# Interface edits in a nanobody designed against phosphoglycolate phosphatase

The target is phosphoglycolate phosphatase from Litoreibacter: MKAVIFDLDGTLVHSAPDIHAAANVMLSHAGRDPVTLEQVIGFVGNGIEKLVERCLRATGGVPDDLTPHYAQMNRAYARDLTTLTRLFDGVRETLDMLDLPMALCTNKPEIPARDLCDQLDLTRYFDVITGGDSTPAKKPDPLPLVHTTVALGLTVEECLYVGDSVTDFRTARAAEMSFAYFTGGYQPTPVEGLRPEECFDTWHGLDLSRYA

The starting nanobody, numbered sequentially along its chain, is: EVQLVESGGGLVQPGGSLRLSCAASGFDFDLWFMSWVRQAPGKGLEWVATILQDNDNKYYVDSVKGRFTISRDNAKKSLYLQMNSLRAEDTAVYYCARGGTFGSGGTFSVHFRHRGQGTLVTVSS

Co-folded model of the target and the binder:
């Protein structure tokens, strides 16, 4: 293991409360009822476009043109990007203890991912940030994860991927990369095929080399 | 323990040249991107240049392009900055830093986990 690649939302940061607030601003402008935090947690992970679509479907149906809703969601989220967002307990300490190159691979668009990292003092840990719009494909396609390894100057066998969802699991399997799974994130249902030895429940005292 | 020790700073006239060096120890130098950042008197940190694991991939802030060359010697665990055509605005403390944020948009950070103590470059007549 020569590098660690992380998912962002639901893995390093509890970002769902700010995403929820922004989604409800977008829904209010669309004349829709609000969604719950639990619904948003279930909608996060496949990129902002899918999140908006899921929110609209849950509140009366998906219109023919999603463009104004994407724009409103982006605007609302950018305004309050980290008001409620916090690192999960133990994350800062784990990142401080790792003496390896690190990167992000997230379906969040690259600009808001960088802005979130800047605001939460996370940017100093990462040599590469790959967003949902950094390559032609999003997770669970292996391309963004493979792209991240190439940008690090490494191979998939030299990297560990850390995530919290079935999307992350499928990405790691498709890339043939070692995987560590955080159970405290945004996956409410079991991930079929995930082994218990790939899982961790807490960042405190974590040795990531055990998963590589 | 990670150590980064800069040298090669000094007083130079405008239009002159200096070569900065950074001796690295306590980590696998070949694995890491390396960067130079600088701090002008009374100002914040400014990113100057980043080099990936080899000498083929180099990135510079616009104000130094064509004048500065970043390089590395992995056998010697050393990072270099060749500074030519120096200007008064290049006056700063120059820091060697381990790592460097790289992305599809070419965005670079001044926030590093490990940075040396710096070497002063003064460009004055």
């Amino acid at each position: 293991m020569k590098a660690v690649i992380f998912d962002l939302d639901g893995t390093l940061v509890h970002s769902a409360p700010d995403i929820h607030a922004a989604a409800n601003v977008m829904l209010s402008h669309a004349g829709r009822d609000p969604v719950t935090l639990e619904q948003v947690i279930g909608f996060v992970g496949n990129g902002i476009e899918k999140l908006v679509e899921r929110c609209l479907r849950a509140t009366g149906g998906v219109p023919d043109d999603l463009t104004p809703h994407y724009a409103q969601m982006n605007r609302a989220y950018a305004r309050d990007l980290t008001t409620l967002t916090r690192l999960f307990d133990g994350v800062r300490e784990t990142l401080d203890m790792l003496d390896l190159p690190m990167a992000l691979c997230t379906n969040k668009p690259e600009i808001p991912a960088r802005d979130l990292c800047d605001q939460l003092d996370l940017t100093r840990y990462f040599d590469v940030i790959t967003g949902g719009d950094s390559t032609p494909a999003k997770k669970p396609d292996p391309l963004p994860l493979v792209h991240t390894t190439v940008a690090l100057g490494l191979t998939v066998e030299e990297c560990l991927y850390v995530g919290d969802s079935v999307t992350d699991f499928r990405t790691a399997r498709a890339a043939e990369m070692s995987f560590a799974y955080f159970t405290g994130g945004y996956q409410p249902t079991p991930v079929e095929g995930l082994r218990p030895e790939e899982c961790f429940d807490t960042w405190h005292g974590l040795d990531l080399s055990r998963y590589a | 323990e990670v150590q980064l020790v800069e040298s090669g700073g000094g007083l130079v006239q405008p239009g002159g040249s200096l070569r900065l060096s950074c001796a690295a120890s306590g980590f696998d130098f070949d694995l890491w991107f390396m960067s130079w950042v600088r701090q002008a008197p009374g100002k914040g940190l400014e990113w100057v240049a980043t080099i990936l694991q080899d000498n083929d991939n180099k990135y510079y802030v616009d104000s130094v392009k064509g004048r500065f060359t970043i390089s590395r010697d992995n056998a010697k665990k050393s990072l270099y900055l060749q500074m030519n055509s120096l200007r008064a605005e290049d006056t700063a403390v120059y820091y060697c830093a381990r790592g460097g944020t790289f992305g599809s948009g070419g965005t670079f950070s001044v926030h590093f986990r490990h940075r040396g103590q710096g070497t002063l470059v003064t460009v004055s007549s």

All structures and binding outcomes here are predicted rather than measured.

## The CDR loops and the target backbone

The first step combines Q53F, G100R and R113E, and is computed to be strongly unfavorable. In the starting design, binder Q53 hydrogen-bonds to the backbone of target L152, and the backbone of binder G100 bonds to target D127. Binder R113 bonds to the backbone of target L95 and L98 while resting against target R124 and Y125. Glutamate cannot donate such bonds, but the variant has no reliable modelled pose, and no one edit can be blamed. The starting design remains the template, the design on which the next edit is made.

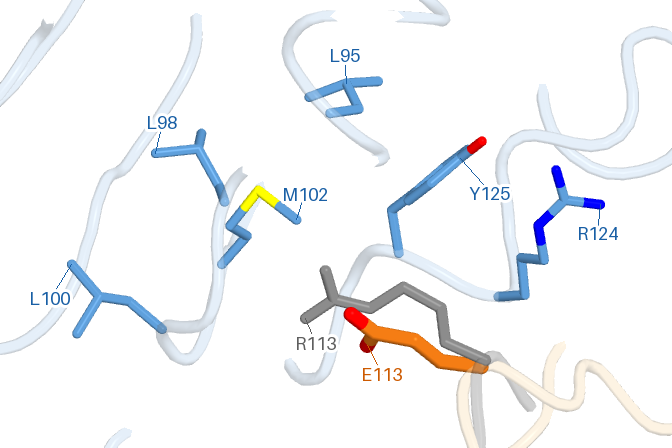
Binder R113E is overlaid on the earlier pose near target L95, L98, R124 and Y125, with the old side chain gray, the new one orange and the target blue. In every panel, a dashed line is a polar contact in that particular model; the text counts only contacts that most of the models share.

L31F, in CDR1, is expected to reduce affinity sharply. Binder L31 lies against target K2 and P101, whereas the phenylalanine variant cannot be placed with confidence. Both side chains are hydrophobic, so the size or shape of the ring may be the difficulty. Leucine stays.

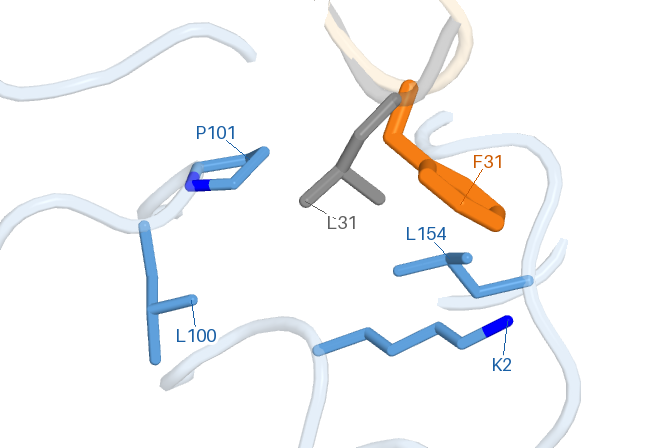
Binder L31F is overlaid on the earlier pose beside target K2 and P101.

In CDR2, Q53R is computed to be favorable. The glutamine's hydrogen bond to the backbone of target L152 gives way to one with the backbone of G153, and the arginine also packs against target G153 and L154. Its length probably lets it lie along this loop while donating a bond to a carbonyl. Q53R enters the template.

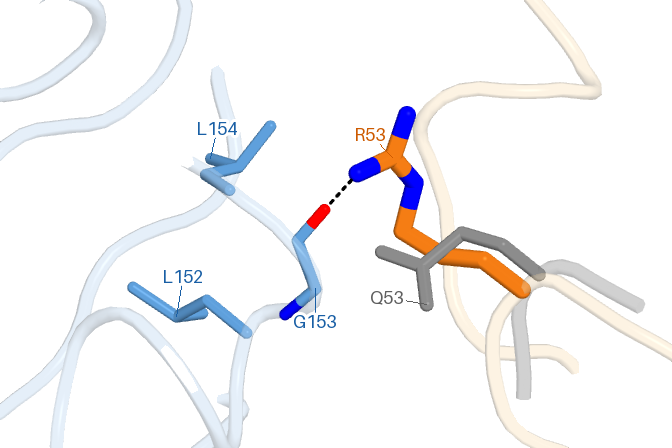
Binder Q53R is shown with target L152, G153 and L154.

Together, F33P, G103P and G105V are expected to reduce affinity greatly. Binder F33 packs against target D127, V128 and L152, binder G103 grazes target E110, R114 and I129, and binder G105 has no lasting contact. No dependable pose emerges for the variant. Loss of the ring or stiffening of CDR3 could be responsible, and none of the edits is kept.

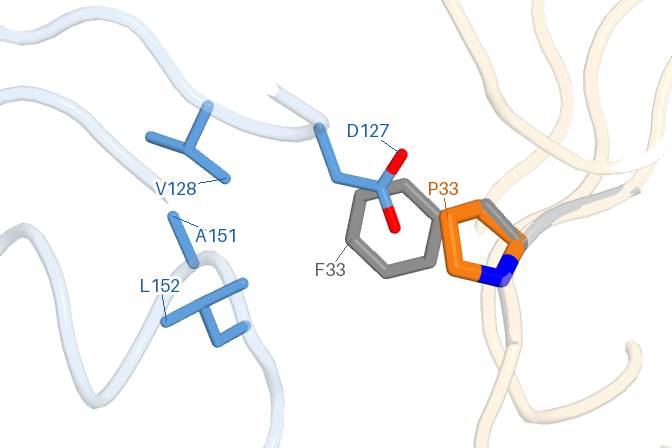
Binder F33P is superimposed on the earlier pose near target D127, V128 and L152.

## CDR3 around target T123 and E110

T101P alone is computed to be highly unfavorable. Binder T101 hydrogen-bonds to the backbone of target T123 and F126 and packs against target T123 and I129. Proline has neither a hydroxyl nor an amide hydrogen, and it constrains the loop, which may explain why the variant's placement is uncertain. The template keeps threonine.

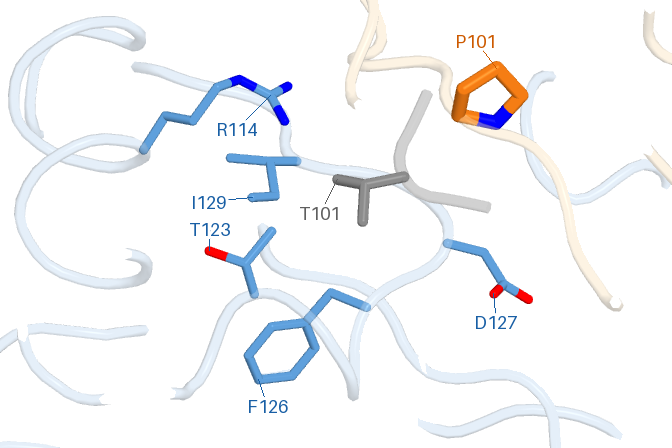
Binder T101P is shown with target T123, F126 and I129.

A large reduction in affinity is expected from S109L. Binder S109 only brushes target T123, and leucine packs against it. Elsewhere, binder R53 gains a bond to the backbone of target L152, while binder R113 loses one that it makes in the template to the backbone of target L100. These shifts do not readily explain so large a penalty. Serine is retained.

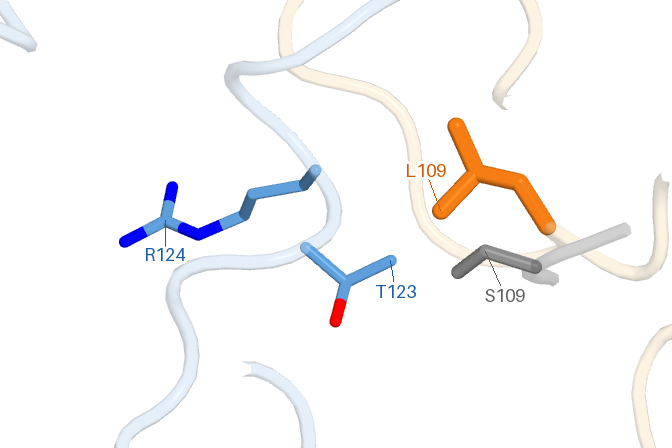
Binder S109L appears beside target T123 and R124.

The combination of R53S, S104R and F112W is computed to be very unfavorable. In the template, binder R53 engages target G153 and L154, binder S104 hydrogen-bonds to target E110 through backbone and side chain, and binder F112 skims target R124. Arginine might seem a good partner for that glutamate, yet the variant yields no trustworthy pose. This step cannot separate the edits, and all are dropped.

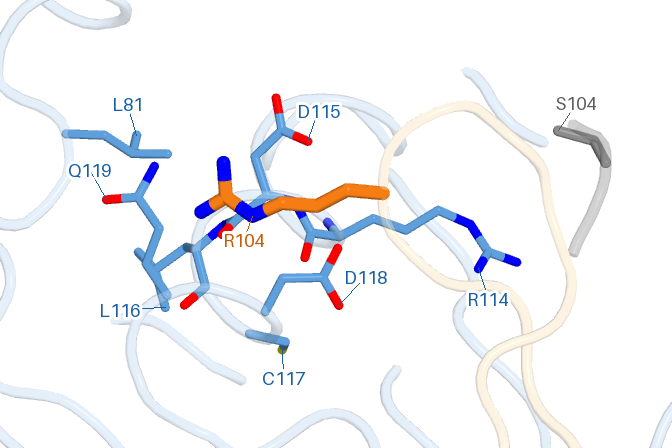
Binder S104R is overlaid on the earlier pose near target R114, D115 and D118.

## CDR1 and the base of CDR3

L31E is expected to reduce affinity severely. The packing of binder L31 against target K2 and P101 gives way to an uncertain pose, although glutamate could in principle pair with the lysine. Taken with L31F, this suggests that the site prefers a moderately sized aliphatic group. The template is unchanged.

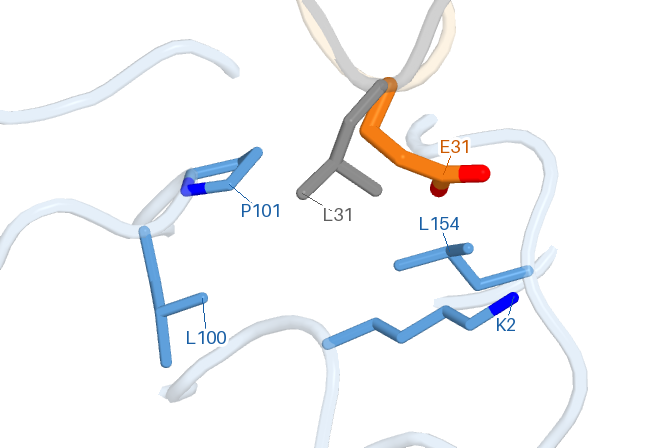
Binder L31E is superimposed on the earlier pose beside target K2 and P101.

Introducing F33R, G99N and F112Q together is computed to be strongly unfavorable. Binder G99 and F112 make only glancing contact with target D127 and R124, respectively, whereas binder F33 sits against target D127, V128 and L152. Exchanging that ring for a charge is a plausible cause, but the edits are confounded and the variant cannot be reliably positioned. None is carried forward.

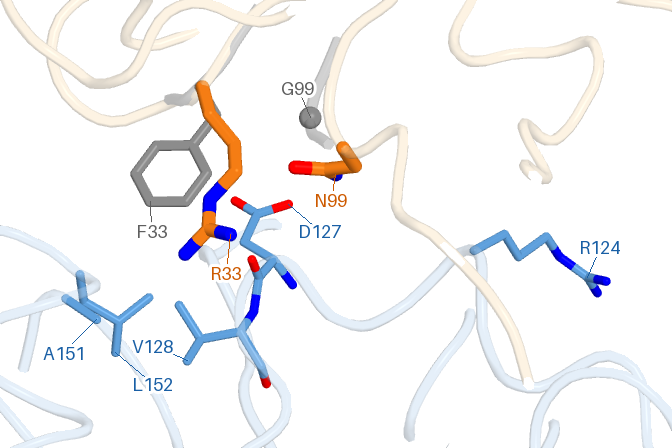
Binder F33R and G99N are overlaid on the earlier pose near target R124, D127, V128 and L152.

S104K, S109Y and R113V are jointly expected to reduce affinity by a wide margin. They remove the binder hydroxyl that bonds to target E110, add bulk beside target T123, and take away the arginine that bonds to the backbone of target L95, L98 and L100. Valine's side chain cannot replace those bonds, though without a credible pose its share of the loss is unknown. The template stands.

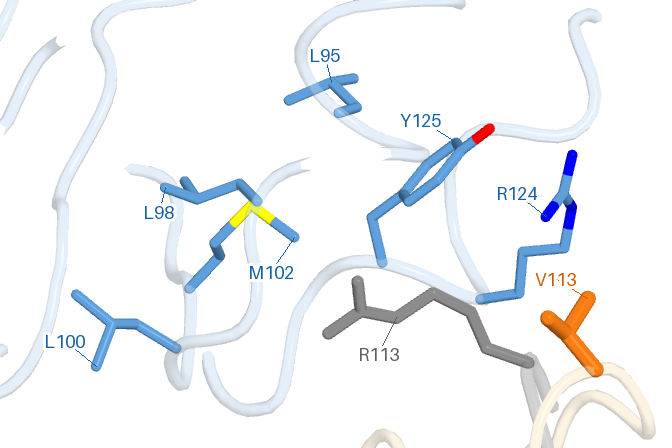
Binder R113V is shown with target L95, L98, L100, R124 and Y125.

## Around target G153, D127 and R124

On its own, R53S is computed to be highly unfavorable. The binder's arginine bonds to the backbone of target G153 and packs along G153 and L154, but serine scarcely reaches target L152 and G153. Binder R113 also trades its bond to the backbone of target L100 for one to that of D96. Serine appears too short, and this edit could have sufficed for the penalty in the earlier combination containing it. Arginine stays.

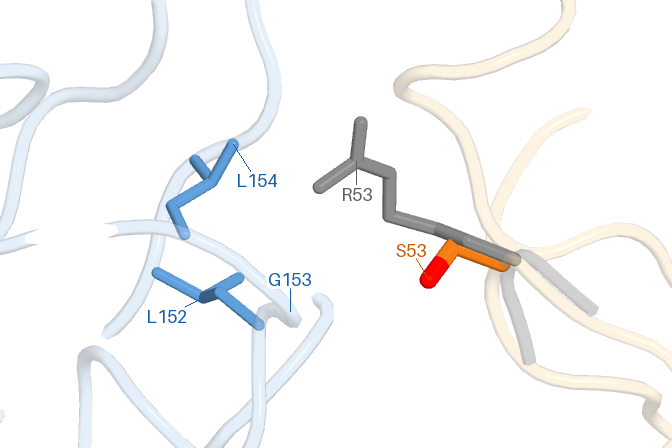
Binder R53S appears with target L152, G153 and L154.

F102L, in CDR3, is expected to enhance affinity. Both residues pair their backbone with that of target D127 and I129. In this model, the bond from the binder's backbone at 102 to target R114 is absent, as is the bond from binder R113 to target L100. The contacts do not explain the gain, although a smaller side chain may fit more easily beside the target strand. F102L joins the template.

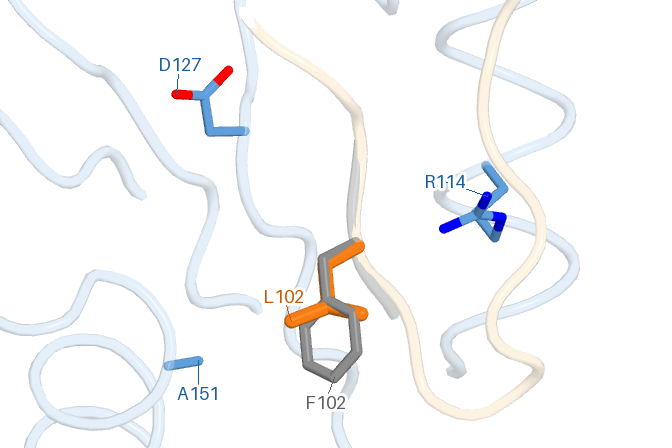
Binder F102L is shown with target R114, D127 and A151.

The step combining G105D, V110D and H111K is computed to be favorable. Binder K111 packs against target R124, which the template's histidine only grazes, perhaps because lysine's flexible chain reaches farther. Binder positions 105 and 110 have no persistent target contact before or after. Meanwhile, binder W32 loses packing against target D99, binder R53 loses packing against target G153, and binder L102 loses its backbone bond to target I129. No single edit can be credited, and all pass into the template.

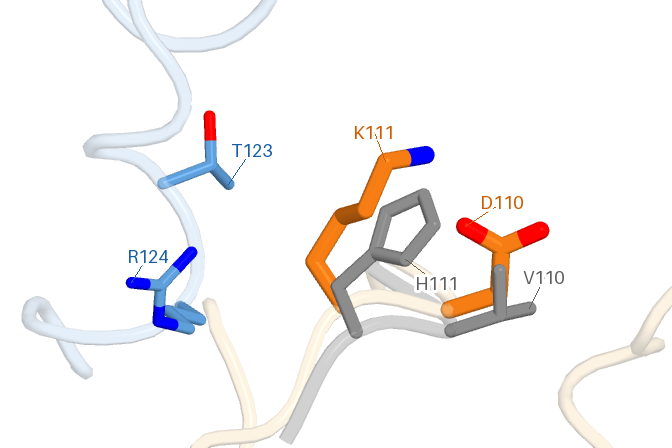
Binder H111K and V110D are shown with target T123 and R124.

Affinity is expected to be greatly reduced by F33V. Binder F33 rests against target D127 and L152, whereas valine hardly meets D127. Binder R53 gains a bond to the backbone of target L152, apparently without compensating. Hydrophobicity alone thus seems insufficient without the reach of the ring, and phenylalanine is kept.

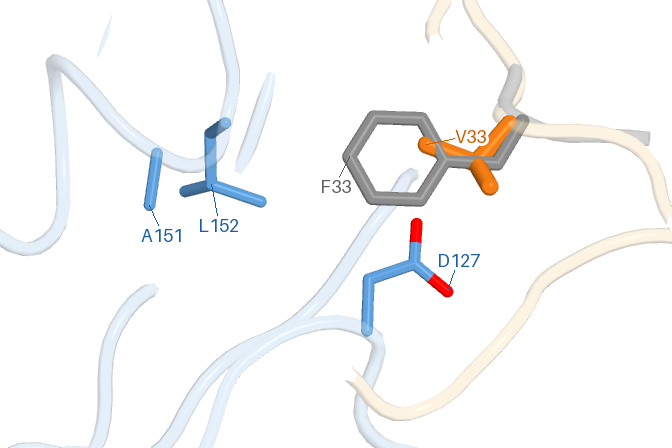
Binder F33V appears beside target D127, A151 and L152.

R53T is computed to be unfavorable. Threonine loses the binder's hydrogen bond to the backbone of target G153 and makes only faint contact with target L152 and G153. Like serine, it is probably too short to engage this loop. The template retains arginine.

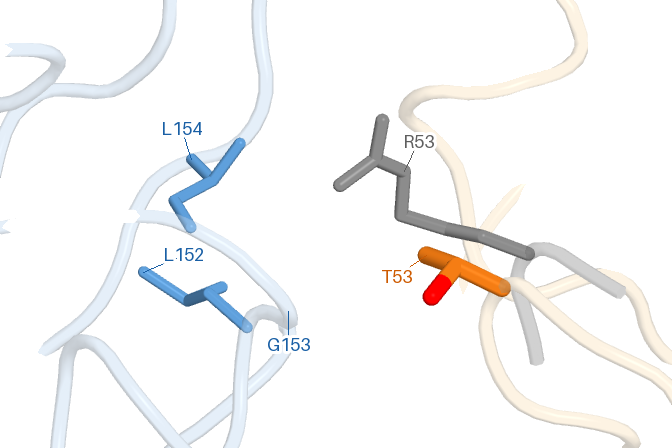
Binder R53T is shown with target L152, G153 and L154.

## The interface as a whole

The best design carries Q53R, F102L, G105D, V110D and H111K, which together are expected to enhance affinity greatly over the start.

Its sequence is: EVQLVESGGGLVQPGGSLRLSCAASGFDFDLWFMSWVRQAPGKGLEWVATILRDNDNKYYVDSVKGRFTISRDNAKKSLYLQMNSLRAEDTAVYYCARGGTLGSDGTFSDKFRHRGQGTLVTVSS

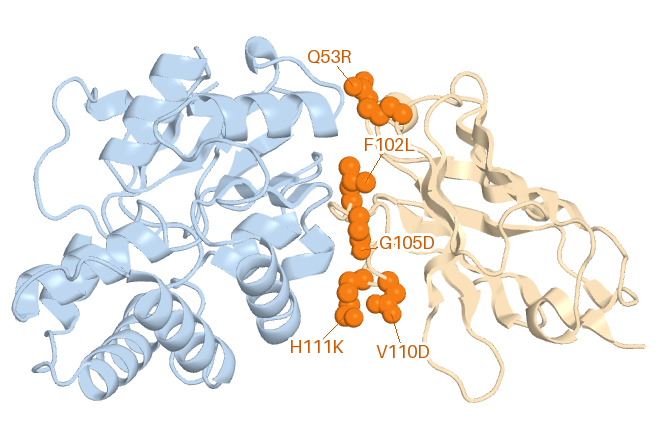
The final complex shows the target in pale blue and the binder in pale orange, with side chains that differ from the start as orange spheres.

The predictions favor a binder that hydrogen-bonds to this target's exposed backbone. Single edits support a long donor, arginine, at binder position 53 for target G153, and threonine rather than proline at 101 for target T123 and F126. They also favor leucine at binder 31 against target K2 and P101, an aromatic ring at 33 against target D127 and L152, and leucine over phenylalanine at 102, whose backbone bonds to target D127 and R114 in the final model.

Other binder positions are tested only in combination: G100 bonds to target D127, S104 to target E110, and R113 to the backbone of target L95 and L98, while K111 lies against target R124. Binder W32, packed against target L100 and P101, and binder R98, salt-bridged to target D99, are never varied.

The predictions disfavor short side chains at binder 33 and 53, phenylalanine or glutamate at 31, proline at 101 and leucine at 109. They tolerate aspartate at 105 and 110, which make no steady contact with the target.